# Side-chain replacements in an antibody Fv against an N-acetyltransferase

The target is an N-acetyltransferase from the Terrabacteria group: MEFIQEENKIYLNDENNHMLAVVTFPKLQDNMVNIDHTFVDPSLRGQGVAGKLMEAAVAYFRSNGLKAKPTCSYAVKWFSEHPEYNDVLM

The starting Fv is: VH: QVQLVQSGAEVKKPGSSVKVSCKASGYTSTRYTFSWVRQAPGQGLEWIGGIFPDTDLANYNAKFQGRVTITVDKSTTTAYMELSSLRSEDTAVYFCARYGYSRGGTEEEVWGQGTTVTVSS VL: DIQMTQSPSSLSASVGDRVTITCKASQSILNKLAWYQQKPGKAPKFLIYAASKLQSGVPDRFSGSGSGTDFTLTISSLQPEDFATYFCQQDDESPLTFGQGTKLEIK

This is the structural model for those sequences.
């Protein structure tokens, strides 16, 4: 699965540049981000995209020395159920 | 209403491959997912993977990673599932399903009739 | 992988009965649960998505409820055509997983 990575978000667009999925993590302070929003287009149901976005975000945080505070409901749930990724939590 | 028609039954030898087709007809939205699910005799349902045709985004159950390829021909609205290195435990009915939107804009999932794949020596 | 456990595995009921089938997820899946009906020799039929929303054409005697880990499918007044096997399925995380099924038989 090939996501597009930017400084404060990771996303997937369709071929017409309409957003299909996104996780956003605006800067909170130096080396810290707030995972504040996730979205997956309903047409992607059954593909596990939200979890894959979270894994991609964690990989990005690890590579860049970032710590994250999850505040959106999906991210809070996801981290609570995947303690193997607690190394990136604030 | 969308209808899904799958290719016919297959009898295969261990170590070979099978490619099952699933053609969608009727109303189709531009945003939809094809999924493949199998059911061994007397068993429950097992998700194999799916594809989102707009981006060719395919996602697979790790159990089948490396043996399965799911593709779509957008010009004919036909999905394909190819499973290689077949074993007797791959004997099952293989279903395709399409999730998308109805003409009225509500979420809708429809299933093909199934394709029996028998793997025996 | 998220395991989906259905209860009961089978039950017998009469036409007109109220029937409940439960499904438990091994972790929270929020409301990302679907219910399917399958008759022998046929493909599964999509009944309910997002825990409680009926697909078009599904009779309103079917209803779904629950969130998190505990979910219920209810048939308020069983009809002859409802004798089938019912599966729950989570669509929260890959791989998508189904419950083992609940076979509903005529008494």
């Amino acid at each position: 699965m090939e996501f597009i990575q930017e400084e404060n978000k990771i996303y997937l667009n369709d071929e017409n540049n309409h957003m299909l999925a996104v996780v956003t993590f605006p800067k909170l302070q130096d080396n810290m981000v707030n995972i504040d929003h996730t979205f997956v287009d309903p047409s992607l149901r059954g593909q596990g995209v939200a979890g894959k976005l979270m894994e991609a975000a964690v990989a990005y945080f690890r590579s860049n020395g970032l710590k994250a505070k999850p505040t959106c409901s999906y991210a809070v749930k996801w981290f609570s159920e995947h303690p193997e990724y607690n190394d990136v939590l604030m | 209403q969308v209808q899904l028609v799958q290719s016919g039954a297959e009898v295969k030898k261990p170590g070979s491959s099978v490619k099952v087709s699933c053609k969608a007809s009727g109303y189709t939205s531009t945003r939809y997912t094809f999924s493949w699910v199998r059911q061994a005799p007397g068993q429950g349902l097992e998700w194999i993977g799916g594809i989102f045709p707009d981006t060719d985004l395919a996602n697979y159950n790790a159990k089948f990673q490396g043996r399965v390829t799911i593709t779509v021909d957008k010009s004919t609205t036909t999905a394909y599932m190819e499973l290689s290195s077949l074993r007797s435990e791959d004997t099952a009915v293989y279903f395709c399903a399409r999730y998308g939107y109805s003409r009225g804009g509500t979420e809708e999932e429809v299933w093909g009739q199934g394709t029996t794949v028998t793997v025996s020596s | 992988d998220i395991q989906m456990t259905q209860s009961p595995s089978s039950l017998s009921a009469s036409v007109g009965d109220r029937v409940t089938i439960t499904c438990k997820a091994s972790q929270s899946i929020l409301n990302k649960l679907a219910w399917y009906q399958q008759k022998p020799g046929k493909a599964p039929k999509f009944l309910i998505y997002a825990a409680s929303k009926l697909q078009s054409g599904v009779p309103d005697r079917f209803s779904g409820s629950g969130s998190g880990t505990d979910f219920t499918l209810t048939i308020s007044s069983l009809q002859p055509e409802d004798f089938a096997t019912y599966f729950c399925q989570q669509d929260d995380e890959s791989p998508l997983t189904f419950g083992q099924g609940t076979k509903l038989e005529i008494k």

The site centers on target residues Asp41 to Gln47, a stretch of loop and helix that includes Arg45. Nearby lie hydrophobic Met1, Leu12 and Leu20, acidic Asp14 and Glu15, and a helix bearing Ser73, Tyr74, Lys77 and Glu81.

Binder residues are marked HC (heavy chain) or LC (light chain), and unmarked residues are the target's. Numbering is sequential along each chain. All structures and outcomes here are computed predictions, with no laboratory measurement behind them.

## HC Y99F/Y101L

HC Tyr99 rests against Ser43 and Arg45, while HC Tyr101 grazes Asp41, Pro42 and Ser43. With both replaced, the binder likely ranks far below the starting design. No reliable pose emerges, so contacts cannot show which replacement is responsible.

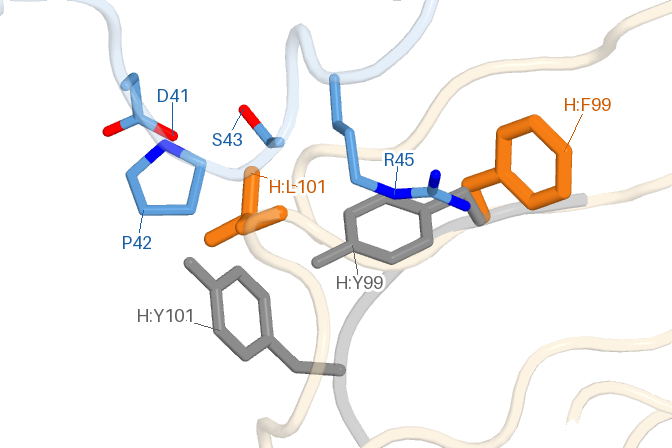
HC Y99F/Y101L is overlaid on the earlier pose near Asp41, Ser43 and Arg45, with old side chains gray, new ones orange and target residues blue. In every panel, a dashed line is a polar contact in that particular model; only those that persist from model to model count as bonds in the text.

## HC R31N

HC Arg31 forms salt bridges with Asp14 and Asp41. With asparagine installed, the variant is expected to be a far inferior binder. Its placement is uncertain, plausibly because a short, neutral amide cannot replace those charge pairs.

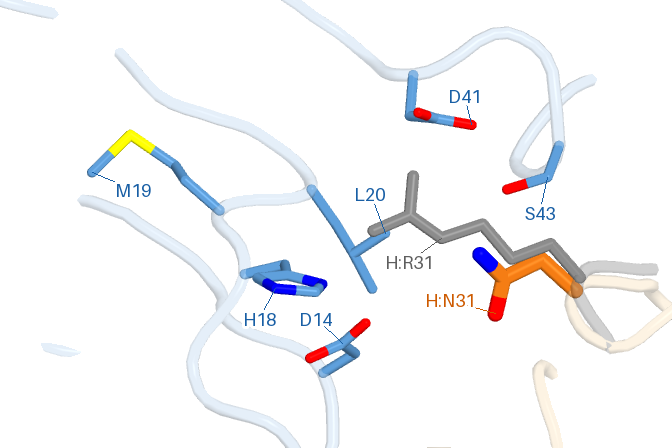
HC R31N is shown with Asp14, Leu20 and Asp41.

## HC R31Y

Tyrosine now replaces the same salt-bridging arginine. The prediction is severely impaired binding. Again no dependable pose appears, suggesting that bulk is no substitute for positive charge here.

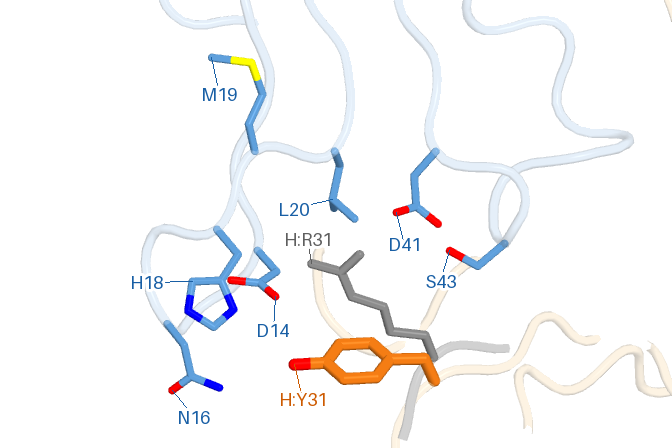
HC R31Y is overlaid on the earlier pose beside Asp14, Leu20 and Asp41.

## HC A58T/E107F

HC Ala58 has no lasting target contact, and HC Glu107 only brushes Pro42. This variant is predicted to associate more readily and becomes the best design so far. HC Phe107 lies against Pro42 and Ser43, HC Thr58 grazes Gln47, and HC Tyr99 gains a hydrogen bond to the Arg45 backbone. An aromatic ring probably suits proline better than a carboxylate does, though neither replacement is tested alone.

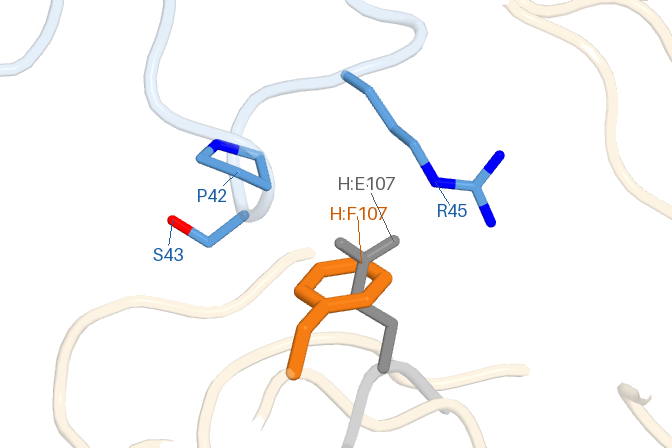
HC E107F is shown with Pro42, Ser43 and Arg45.

## HC Y99F/LC E93Q

HC Tyr99 contacts Ser43 and hydrogen-bonds to the Arg45 backbone, while LC Glu93 sits near like-charged Glu81. The variant likely ranks below the best design so far. HC Phe99 keeps only its packing against Arg45, and LC Gln93 skims Lys77 and Glu81. Losing the hydroxyl may cost more than easing the repulsion returns.

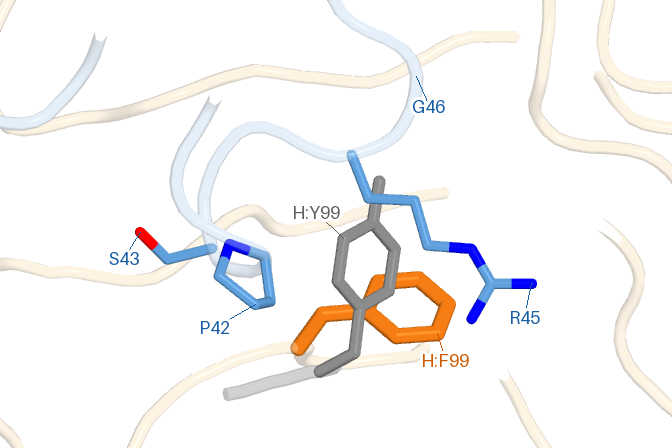
HC Y99F appears beside Ser43 and Arg45.

## HC Y101V/LC D92S

HC Tyr101 now hydrogen-bonds to Asp41, and LC Asp92 pairs with Lys77. These replacements are expected to give a much poorer binder. The complex cannot be placed reliably, and losing either polar interaction could be the cause.

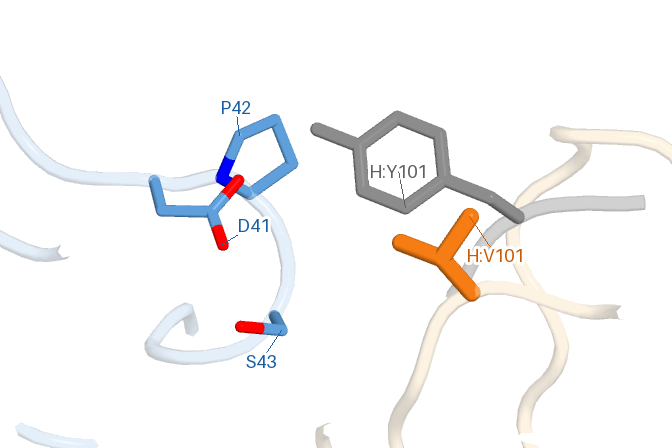
HC Y101V is drawn with Asp41, Pro42 and Ser43.

## HC G50I

HC Gly50 lightly touches Gln47. With isoleucine there, modelled binding falls sharply. No trustworthy pose results, perhaps because a branched side chain crowds the space Gln47 needs.

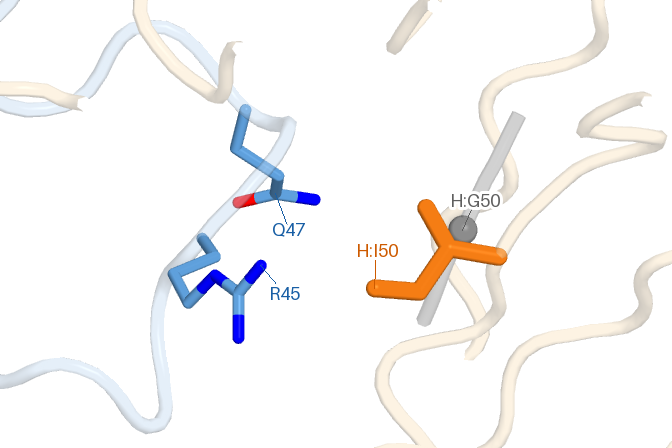
HC G50I is shown near Arg45 and Gln47.

## HC E109W/LC D91Y

HC Glu109 and LC Asp91 both form salt bridges with Arg45. The doubly aromatic variant is predicted to associate far less readily. It has no convincing pose, probably because bulky, neutral rings replace the acids that hold the arginine.

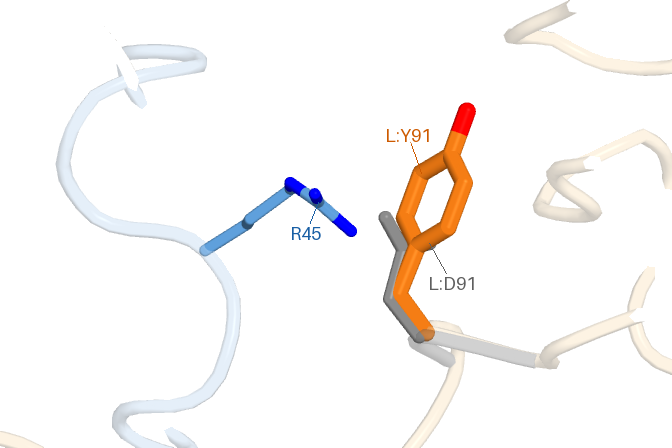
LC D91Y is overlaid on the earlier pose beside Arg45.

## LC Q89Y

LC Gln89 makes no consistent target contact. With tyrosine, the binder likely ranks alongside the best design so far, and the replacement is not kept. LC Tyr89 does not engage the target either, and LC Asp91 loses its packing against Arg45 at little apparent cost.

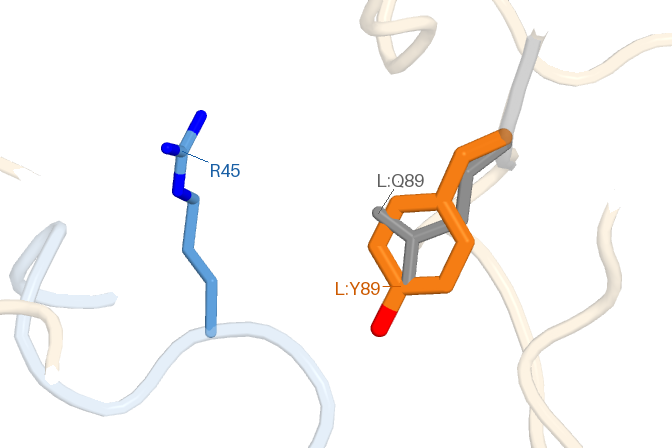
LC Q89Y appears with Arg45.

## HC D54S/LC S28T

HC Asp54 touches Asp14 and hydrogen-bonds to the Glu15 backbone, bringing its charge close to both acids. LC Ser28 rests on Lys77. This variant is expected to be a superior binder, and both replacements carry forward. HC Ser54 only grazes the acids, LC Thr28 still meets Lys77, and the HC Gly50 backbone gains a hydrogen bond to Gln47. Reduced repulsion is a plausible reason, although the two effects are not separated.

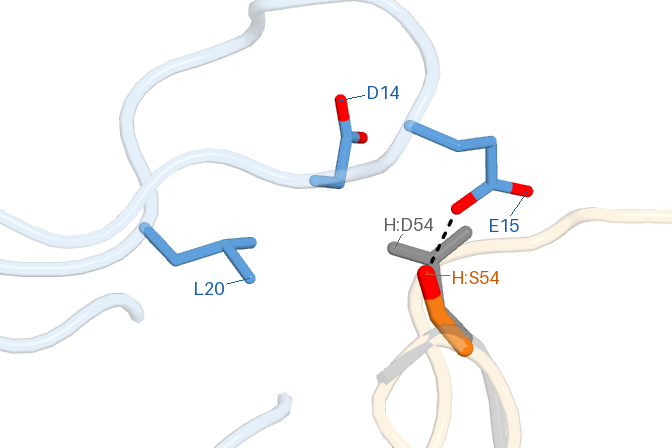
HC D54S is shown with Asp14, Glu15 and Leu20.

## HC F52L/Y99F

HC Phe52 covers Leu20, Ser43 and Leu44, while HC Tyr99 engages Ser43 and Arg45. The computed result is greatly impaired binding. HC Leu52 reaches only Leu44, HC Phe99 keeps only its Arg45 packing, and HC Gly50 and HC Asn59 lose hydrogen bonds with Gln47. Trimming both side chains seems to loosen the hold on the central stretch.

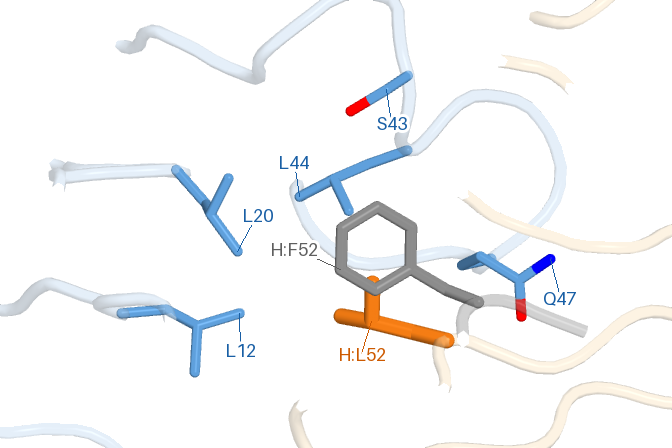
HC F52L is drawn with Leu20, Ser43 and Leu44.

## HC Y101K/LC E93G

HC Tyr101 lies against Asp41 and hydrogen-bonds to it, while LC Glu93 remains near Glu81. The variant is predicted to associate less readily. Neither new residue holds a target contact, and HC Tyr99 loses its bond to Arg45, although HC Arg31 gains interactions with Asp14 and Met19. A nearby acid apparently does not guarantee lysine a salt bridge.

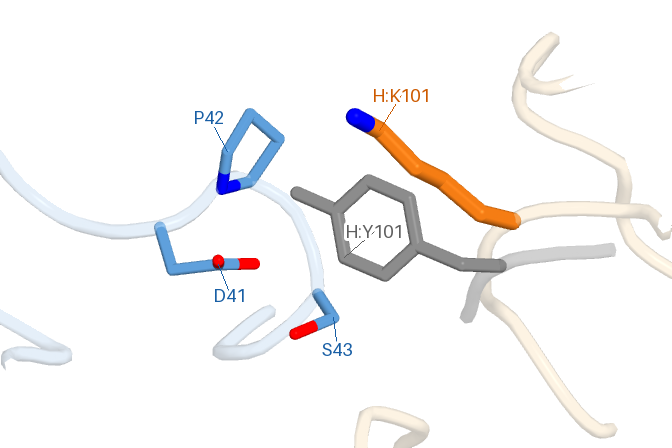
HC Y101K appears beside Asp41, Pro42 and Ser43.

## HC L57I/F107M

HC Leu57 contacts Met1 and Gln47, and HC Phe107 contacts Pro42 and Arg45. With both replaced, the binder likely ranks below the best design so far. HC Ile57 keeps the same partners, and HC Met107 meets Pro42 and Ser43. Arg45 gains hydrogen bonds to LC Tyr36 and LC Gln89 but loses its bond to HC Tyr99, while some packing at Leu20 and Ser73 disappears. These mixed shifts offer no clear explanation.

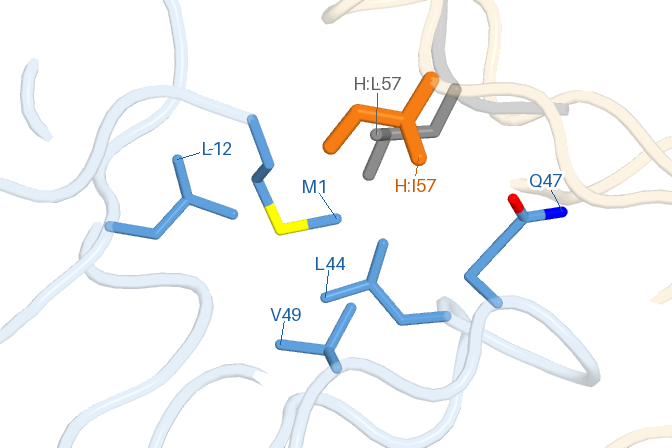
HC L57I is shown with Met1, Leu12 and Gln47.

## HC T55L

HC Thr55 scarcely reaches Asn13 and Leu20. With leucine installed, the variant is expected to bind better and becomes the best design so far. HC Leu55 nestles against Leu12 and Leu20. Burying this hydrophobic surface probably outweighs the lost HC Asn59 hydrogen bond to Gln47 and HC Phe107 contact with Arg45.

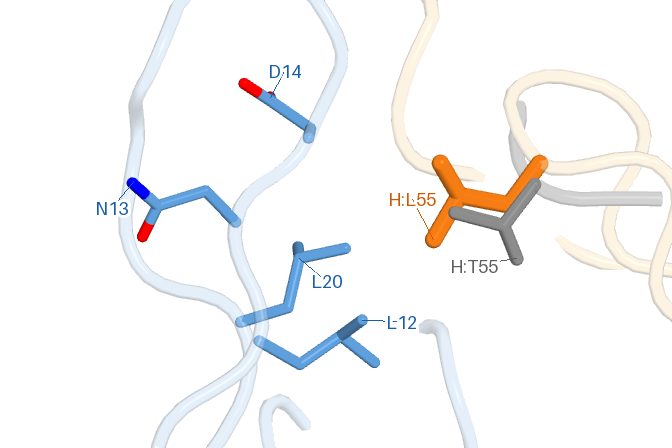
HC T55L is drawn with Leu12, Asn13 and Leu20.

## HC Y32N/T33N

HC Tyr32 brushes Ser43, whose backbone hydrogen-bonds to HC Thr33. The prediction is strongly impaired binding. HC Asn32 has no stable contact, and HC Asn33 touches Ser43 without that bond. Hydrogen bonds from HC Tyr99 to Arg45 and LC Gln27 to Glu81 also vanish, suggesting that the disturbance spreads.

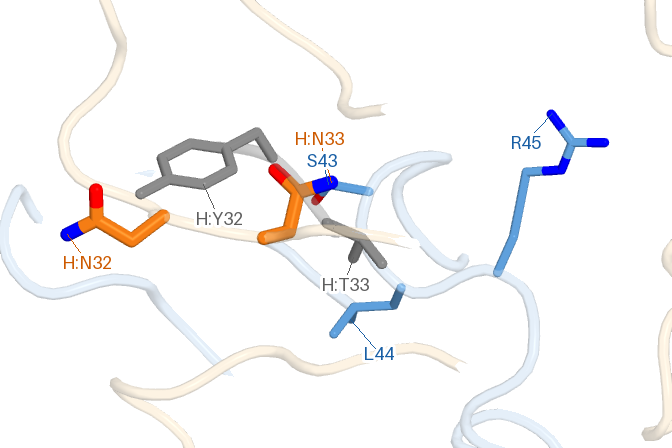
HC Y32N/T33N appears with Ser43, Leu44 and Arg45.

## HC Y32Q/LC L30Y

HC Tyr32 skims Ser43, while LC Leu30 sits against Ser73, Tyr74 and Lys77. This variant is predicted to associate less readily. HC Gln32 still skims Ser43, and LC Tyr30 hydrogen-bonds to the Ser73 backbone but gives up Tyr74. Leucine may fit this helix better, though HC Arg31 also loses contact with Leu20.

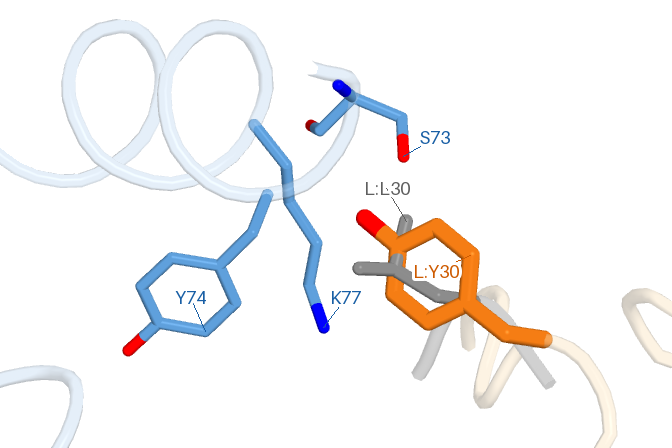
LC L30Y is shown with Ser73, Tyr74 and Lys77.

## HC S54T/Y99N

HC Ser54 grazes Glu15, and HC Tyr99 supplies packing and a hydrogen bond at Arg45. The variant likely ranks below the best design so far. HC Thr54 behaves much like serine, whereas HC Asn99 only brushes Pro42, Ser43 and Arg45. Asparagine is probably too short to do tyrosine's job.

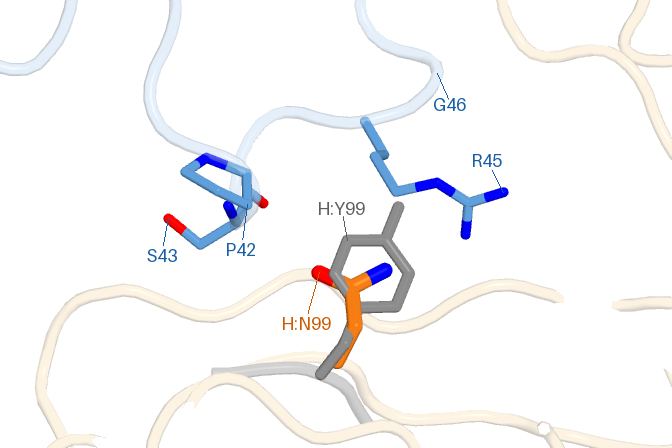
HC Y99N is drawn with Pro42, Ser43 and Arg45.

## HC T33V/LC D91E

HC Thr33 hydrogen-bonds to the Ser43 backbone, and LC Asp91 pairs with Arg45. These replacements are expected to give a far inferior binder. LC Glu91 keeps the salt bridge, but HC Val33 lacks a hydroxyl and rests on Leu44 instead, and HC Tyr99 loses its bond to Arg45. The missing hydroxyl is a likely cause, though the longer acid may also shift Arg45.

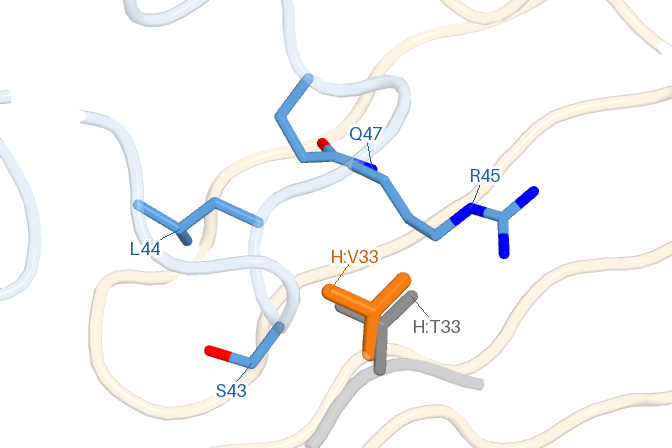
HC T33V appears beside Ser43, Leu44 and Arg45.

## HC D54S/T55L/A58T/E107F with LC S28T

The best design overall carries these replacements: VH: QVQLVQSGAEVKKPGSSVKVSCKASGYTSTRYTFSWVRQAPGQGLEWIGGIFPSLDLTNYNAKFQGRVTITVDKSTTTAYMELSSLRSEDTAVYFCARYGYSRGGTFEEVWGQGTTVTVSS VL: DIQMTQSPSSLSASVGDRVTITCKASQTILNKLAWYQQKPGKAPKFLIYAASKLQSGVPDRFSGSGSGTDFTLTISSLQPEDFATYFCQQDDESPLTFGQGTKLEIK

It is predicted to bind far better than the starting Fv, and its interface is modelled with confidence.

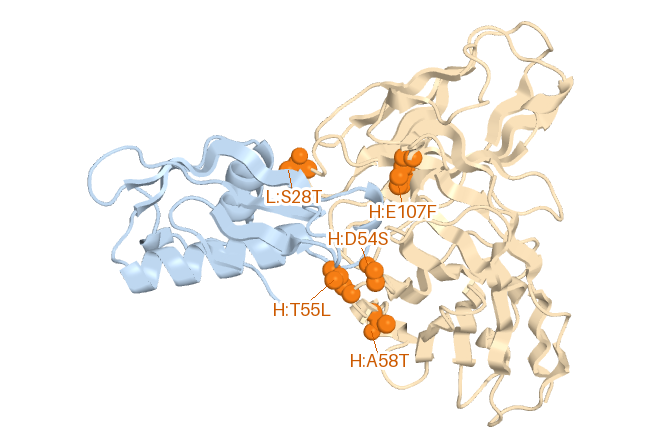
The whole complex shows the target in pale blue and the binder in pale orange, with side chains that differ from the start as orange spheres.

## What this target wants from a binder

The predictions favor a precise polar grip on the central stretch. Acids at HC 109 and LC 91 pair with Arg45, and HC Arg31 and HC Tyr101 engage Asp41. The hydroxyls of HC Thr33 and HC Tyr99 reach the target backbone, while glycine at HC 50 appears to leave room for Gln47.

Around that core, they favor hydrophobic packing, most clearly HC Leu55 against Leu12 and Leu20. Evidence from paired replacements also supports HC Phe52 over Leu20 and Leu44, HC Leu57 by Met1, HC Phe107 on Pro42 and LC Leu30 on the helix. The same kind of evidence supports an acid at LC 92 for Lys77 and a small neutral residue at HC 54.

They argue against placing an acid beside Asp14 and Glu15, adding bulk at HC 50, neutralizing HC 31 or swapping Arg45's acidic partners for aromatics. Even conservative replacements deserve care, since every variant lacking the hydroxyl at HC 33 or HC 99 is predicted to bind less well.